# Minibinder design against a Bacillaceae acyl-CoA thioesterase

Target acyl-CoA thioesterase: MRLPGYIENLEDWKKEFAFFTDISVRFSETDAFGHVNNTVAFIYFEQARLAFFENKGLMKEWLNNGLMIVTADLQCDYVAQIQYGDQVKVGVKVHRLGTSSMDLHYLGVVNDRPVLLGRGSLVQIDGKTGKASPFQKSIEEKMRT

Starting binder: SDLDFYRIRLTRFFDDDGNDRVRAELVARPADDDEDRRATATAPANGPIRIAVPLDPNHVYKVVARVRLR

In silico complex, binder last:
Amino acid sequence: MRLPGYIENLEDWKKEFAFFTDISVRFSETDAFGHVNNTVAFIYFEQARLAFFENKGLMKEWLNNGLMIVTADLQCDYVAQIQYGDQVKVGVKVHRLGTSSMDLHYLGVVNDRPVLLGRGSLVQIDGKTGKASPFQKSIEEKMRT
Amino acid sequence: SDLDFYRIRLTRFFDDDGNDRVRAELVARPADDDEDRRATATAPANGPIRIAVPLDPNHVYKVVARVRLR
Repeated sequence: MRLPGYIENLEDWKKEFAFFTDISVRFSETDAFGHVNNTVAFIYFEQARLAFFENKGLMKEWLNNGLMIVTADLQCDYVAQIQYGDQVKVGVKVHRLGTSSMDLHYLGVVNDRPVLLGRGSLVQIDGKTGKASPFQKSIEEKMRT
Repeated sequence: SDLDFYRIRLTRFFDDDGNDRVRAELVARPADDDEDRRATATAPANGPIRIAVPLDPNHVYKVVARVRLR
């Protein structure tokens, strides 16, 4: 398997994921042969990312402080096919925190077999000014737990 | 149909006129070939992106992406 440059060792990288969410593969998300459409992974990553933030209480923090989190880029490597009926789980972890940005990593698995590898950068935005806003300590601590 | 890997990257940017856009980059490597196949397309932000890369003379993969980058 050819790994993307942000992964040095697949087995070590897989062990870094603690949070997973279940994803239901919908029939409308498959091609004529029952294989998952090649763009659907970004929907899965979005669902998992939102579940991760909700689990950490970050959605309330952003709402209460007039902040938004926006995605600057998103990348997916498709390393195995996903079929209708598969029980897909998507792991999310914080790889790096900057002043107002974060890098998330994503791992899609079926029966613990990797099917999707991903990463993306997000930026915290002040809702009033539309400009990047530094993470408050409370938000930063929640991301690190 | 046999690929060593298949990658899509989406990047949000503002074009020269200040419009909010997304760039899609597709990279695929057939299992029996040493060369990556590449394609790039752009679209308005939050819109669908259509992108295709030829993998053999009789087949073209097409990607329709809907990405929310907010």

All structures and binding effects here are computed, not measured.

## The first strand and the C-terminal segment

Would changing the binder's R to G at position 7 and L to M at position 69 help or hurt the interaction?

Result: Hurt, and badly, the prediction says. Binder R7 lies against target Q75 and forms a salt bridge with D77, while binder L69 rests on target T71. This candidate cannot be placed reliably. Glycine removes the charge and may loosen the strand, but neither change is tested alone.

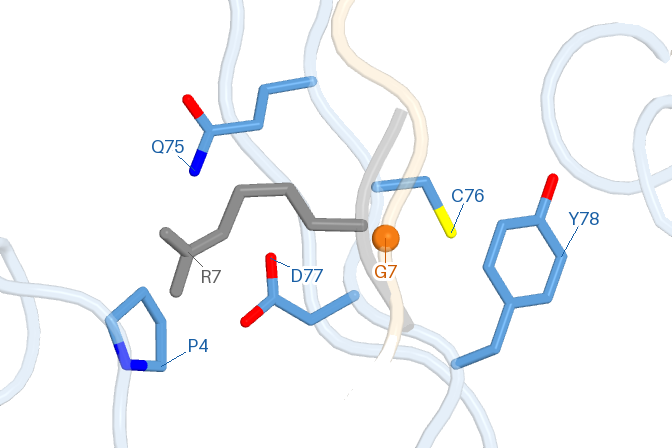
R to G at position 7 on the earlier pose, with the old side chain gray, the new orange, and target residues, including Q75 and D77, blue. Each close-up shows one of several predicted models, with close polar atoms joined by dashes; the text goes by what most predictions agree on, which may be fewer bonds.

Is the candidate with V to N at position 63 and R to L at position 68 a stronger binder?

Result: No, it is predicted to be weaker. Binder V63 sits against target N38 and T39, and binder R68 grazes target E46. Neither replacement keeps a lasting contact, which may explain the decline.

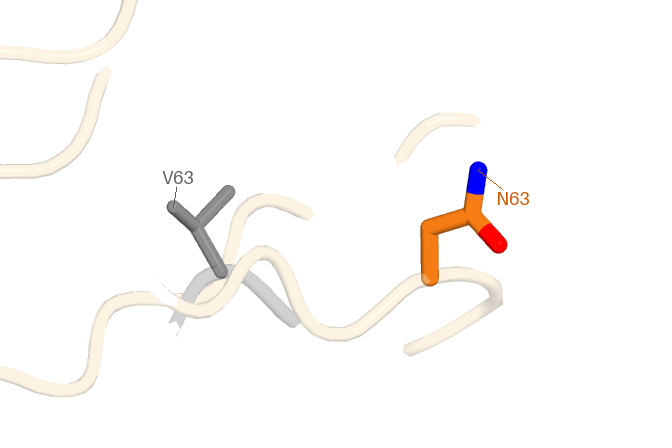
V to N at position 63, with no target residue nearby.

What's the binding outcome of R to M at position 12, R to E at position 68 and L to E at position 69?

Result: A large predicted reduction. Originally, binder R12 pairs its backbone with target A72, and binder R68 and L69 lie by target E46 and T71. No dependable binding arrangement emerges afterward, so repulsion between the new glutamates and target E46 is only a possibility.

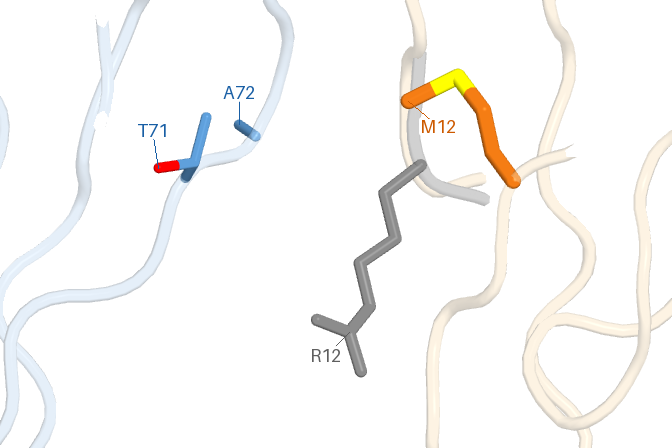
R to M at position 12 on the earlier pose, beside target T71 and A72.

Would Y to D at position 6 and L to I at position 10 help or hurt?

Result: Hurt, by a wide computed margin. Binder Y6 contacts target N38 and Y78, binder L10 contacts target F42, and both hydrogen-bond to the target's backbone. The candidate's placement is uncertain. Aspartate generally suits strands poorly and may disturb this pairing, though isoleucine could contribute.

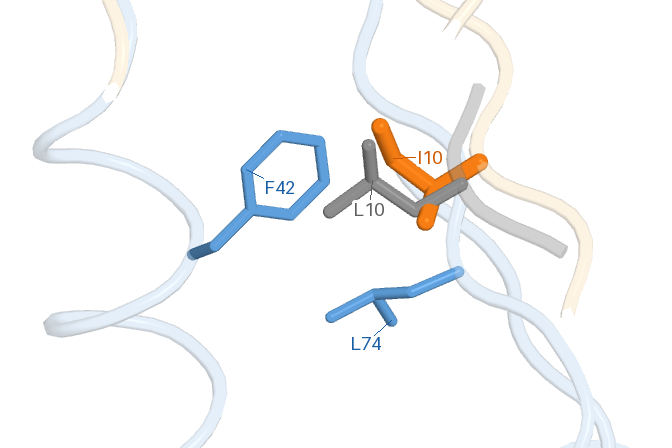
L to I at position 10 on the earlier pose, beside target F42 and L74.

## The target's helices and neighbouring strand

Do K to D at position 62 and R to I at position 70 make a stronger binder?

Result: No, modelled binding is weaker. Binder D62 brushes target N37, where lysine had no partner. Binder R70 only skims target I69, V70 and T71, whereas isoleucine nestles against target L50, F53, M59 and I69. These added contacts do not explain the decline.

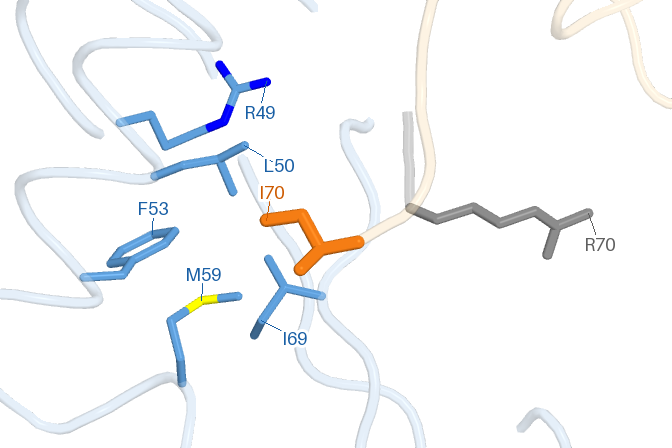
R to I at position 70, with target L50, F53, M59 and I69.

What's the binding outcome of Y to F at position 6, D to N at position 36 and V to R at position 67?

Result: A predicted reduction. Binder F6 preserves tyrosine's contacts, and binder R67 newly reaches target I43 and forms a salt bridge with E46. However, binder N36 gives up aspartate's salt bridge to target R2, a loss that may offset the gains.

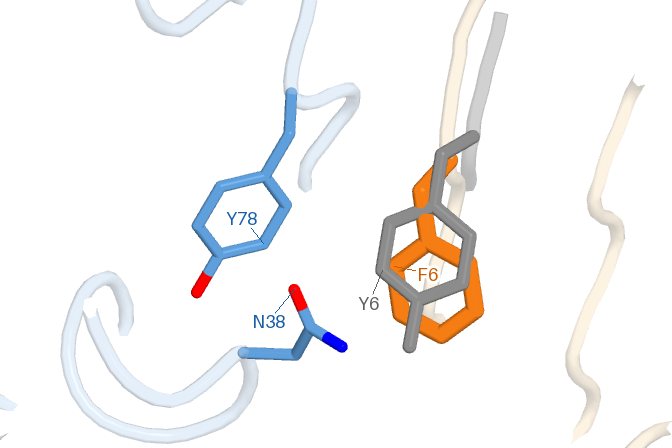
Y to F at position 6, with target N38 and Y78.

Would V to Q at position 63 and L to T at position 69 help or hurt?

Result: Hurt, according to the prediction. Binder Q63 only grazes target N38 and T39, and binder T69 loses leucine's hold on target T71. As with asparagine earlier, a polar side chain at position 63 seems to fit less snugly than valine.

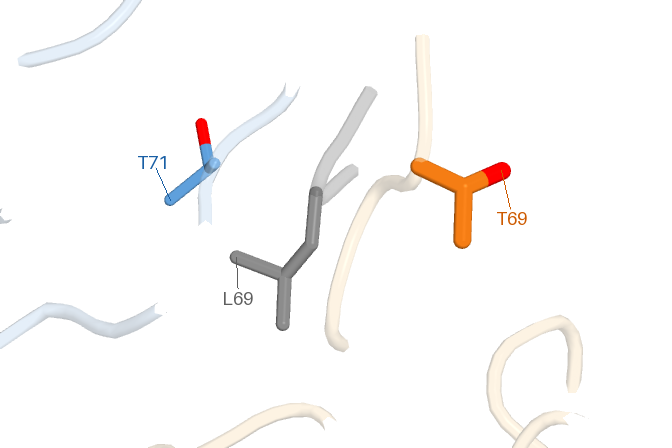
L to T at position 69, with target T71.

Is the candidate with I to A at position 8, D to E at position 36 and L to F at position 69 a stronger binder?

Result: No, it is expected to be weaker. Binder E36 and F69 retain the contacts with target R2 and T71. Binder A8 keeps its backbone bond and touches target F42 but no longer reaches Y78, while binder T11 loses target D73. Alanine may be too small to span the two aromatic rings.

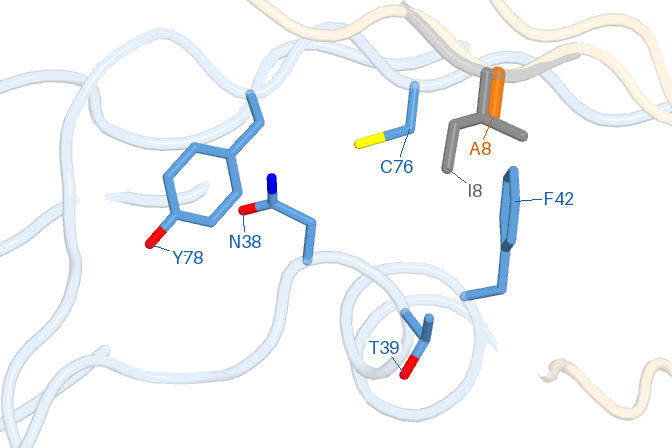
I to A at position 8, with target F42, C76 and Y78.

What's the binding outcome of L to Y at position 10 and D to N at position 36?

Result: A computed reduction, so the starting design remains the running best. Like leucine, binder Y10 meets target F42 and the backbone of L74. Binder N36 again forfeits the salt bridge to target R2. Either that loss or tyrosine's bulk could be responsible.

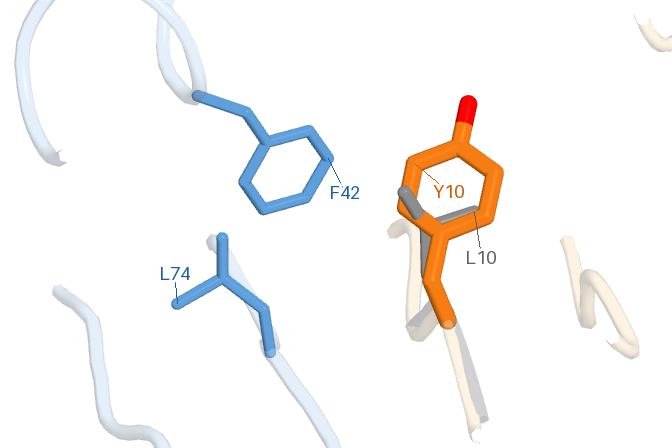
L to Y at position 10, with target F42 and L74.

## Around the binder's N-terminus

Would F to V at position 5 and K to E at position 62 help or hurt?

Result: Help, the prediction says, and both changes enter the running best. Binder F5 leans on target R2, whereas the valine's backbone hydrogen-bonds to target N38. Binder Y6 stops packing against target Y78, and binder position 62 has no regular partner either way. Valine favors strands and may seat this end better, but its effect is not isolated.

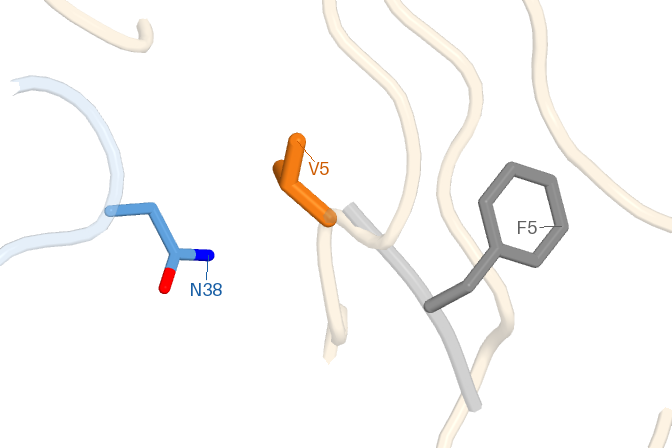
F to V at position 5, with target N38.

Do Y to K at position 6, I to V at position 49 and A to I at position 65 make a stronger binder?

Result: Yes, predicted binding is stronger, and all three carry forward. Binder K6 keeps the backbone bond to target Y78, and position 49 stays off the interface. Binder I65 reaches target T39, which alanine no longer held in the previous running best. Binder V5 and V67 gain packing against target Y78 and T39, respectively. This closer fit may outweigh losing the salt bridge between binder D36 and target R2.

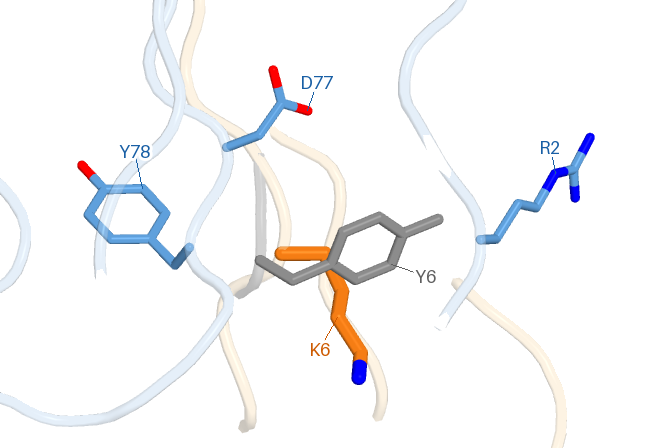
Y to K at position 6, with target R2, D77 and Y78.

What's the binding outcome of D to P at position 2 and V to I at position 27?

Result: A predicted improvement, and both join the running best. Neither position consistently touches the target before or after, so contacts do not explain the gain. An effect on the binder's own fold is possible.

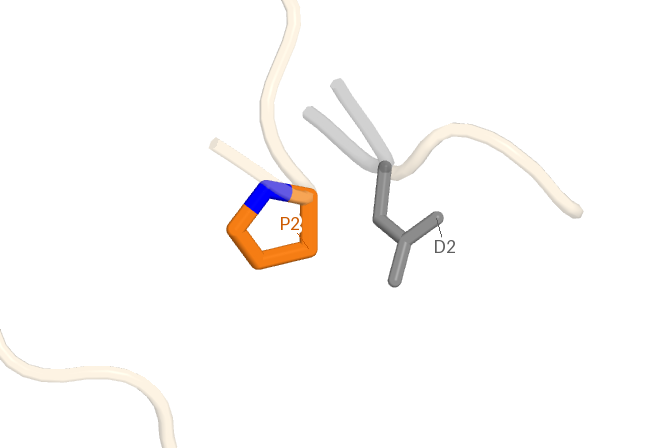
D to P at position 2, with no target residue nearby.

## Around target D73 and the interface margins

Would R to L at position 9 and L to S at position 69 help or hurt?

Result: Hurt, as modelled. Binder L9 still touches target Q75 and avoids arginine's like-charge approach to target R119, but loses the salt bridge to target D73. Binder S69 loses leucine's packing against target T71 and L74, and binder V67 leaves target T39 and F42. A new salt bridge from binder R68 to target E46 apparently cannot compensate.

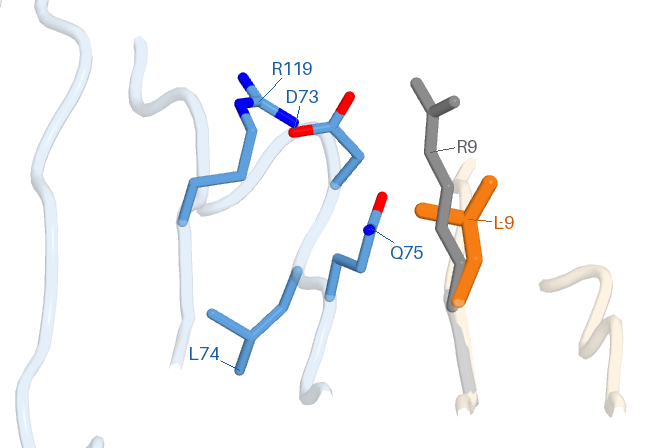
R to L at position 9, with target D73, Q75 and R119.

Is the candidate with T to S at position 42, A to P at position 52 and V to T at position 64 a stronger binder?

Result: No, it is predicted to bind about as well, and the running best stands. Binder positions 42 and 52 remain off the interface, while the similarly sized valine and threonine both just brush target T39.

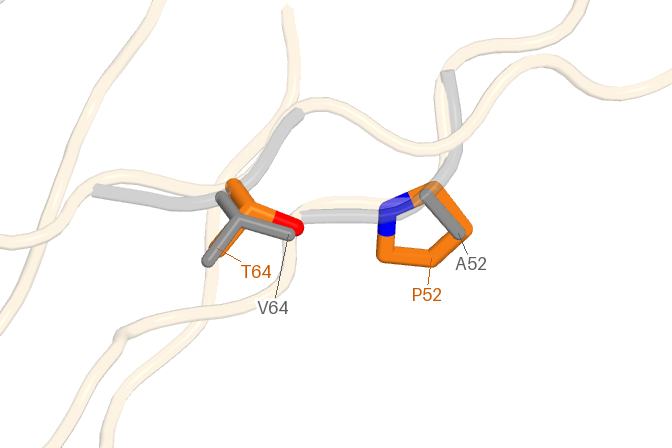
V to T at position 64 and A to P at position 52, with no target residue close enough to show.

What's the binding outcome of F to R at position 14, D to A at position 16 and Y to A at position 61?

Result: No meaningful predicted shift, so the changes are not kept. None of these positions holds the target in either design. Binder R12 gains a hydrogen bond to the backbone of target T71, without evident benefit.

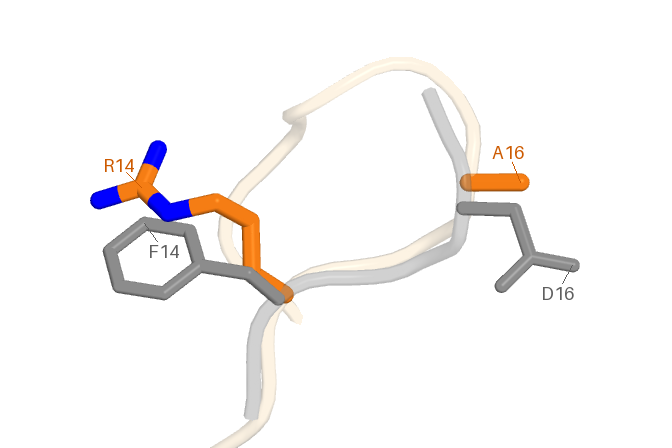
F to R at position 14 and D to A at position 16, with no target residue nearby.

Would T to I at position 11 and V to E at position 60 help or hurt?

Result: Neither, really, in the prediction, and the running best is unchanged. Binder I11 rests on target D73 as threonine does, suggesting that either branched side chain fits. Binder position 60 remains out of contact.

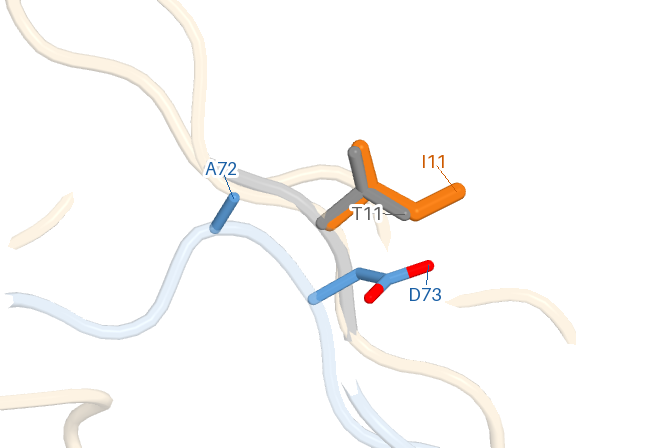
T to I at position 11, with target A72 and D73.

## The whole interface

The overall best design is predicted to bind far better than the start. It carries D to P at position 2, F to V at position 5, Y to K at position 6, V to I at position 27, I to V at position 49, K to E at position 62 and A to I at position 65.

Final binder: SPLDVKRIRLTRFFDDDGNDRVRAELIARPADDDEDRRATATAPANGPVRIAVPLDPNHVYEVVIRVRLR

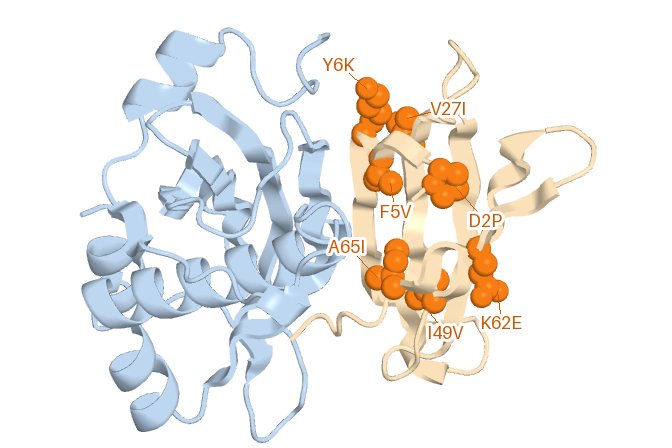
The final complex, with the target pale blue, the binder pale orange and side chains that differ from the start as orange spheres.

The predictions favor a binder strand whose backbone at positions 6, 8, 10 and 12 pairs with target Y78, C76, L74 and A72. Along it, they favor aliphatic side chains: binder V5 against target N38 and Y78, binder I8 against target F42 and Y78, and binder L10 against target F42. Binder R7 and R9 supply positive charges for target D77 and D73. Binder position 6 need not be aromatic, and position 11 accepts threonine or isoleucine.

Alongside this strand, the predictions favor nonpolar packing, with binder I65 and V67 on target T39 and binder L69 on target T71 and L74.

They disfavor candidates that put glycine or aspartate in the pairing strand, shrink binder I8, remove the charge of binder R7 or R9, or make binder positions 63 or 69 polar. Each of these changes comes with others, so its individual effect remains an inference.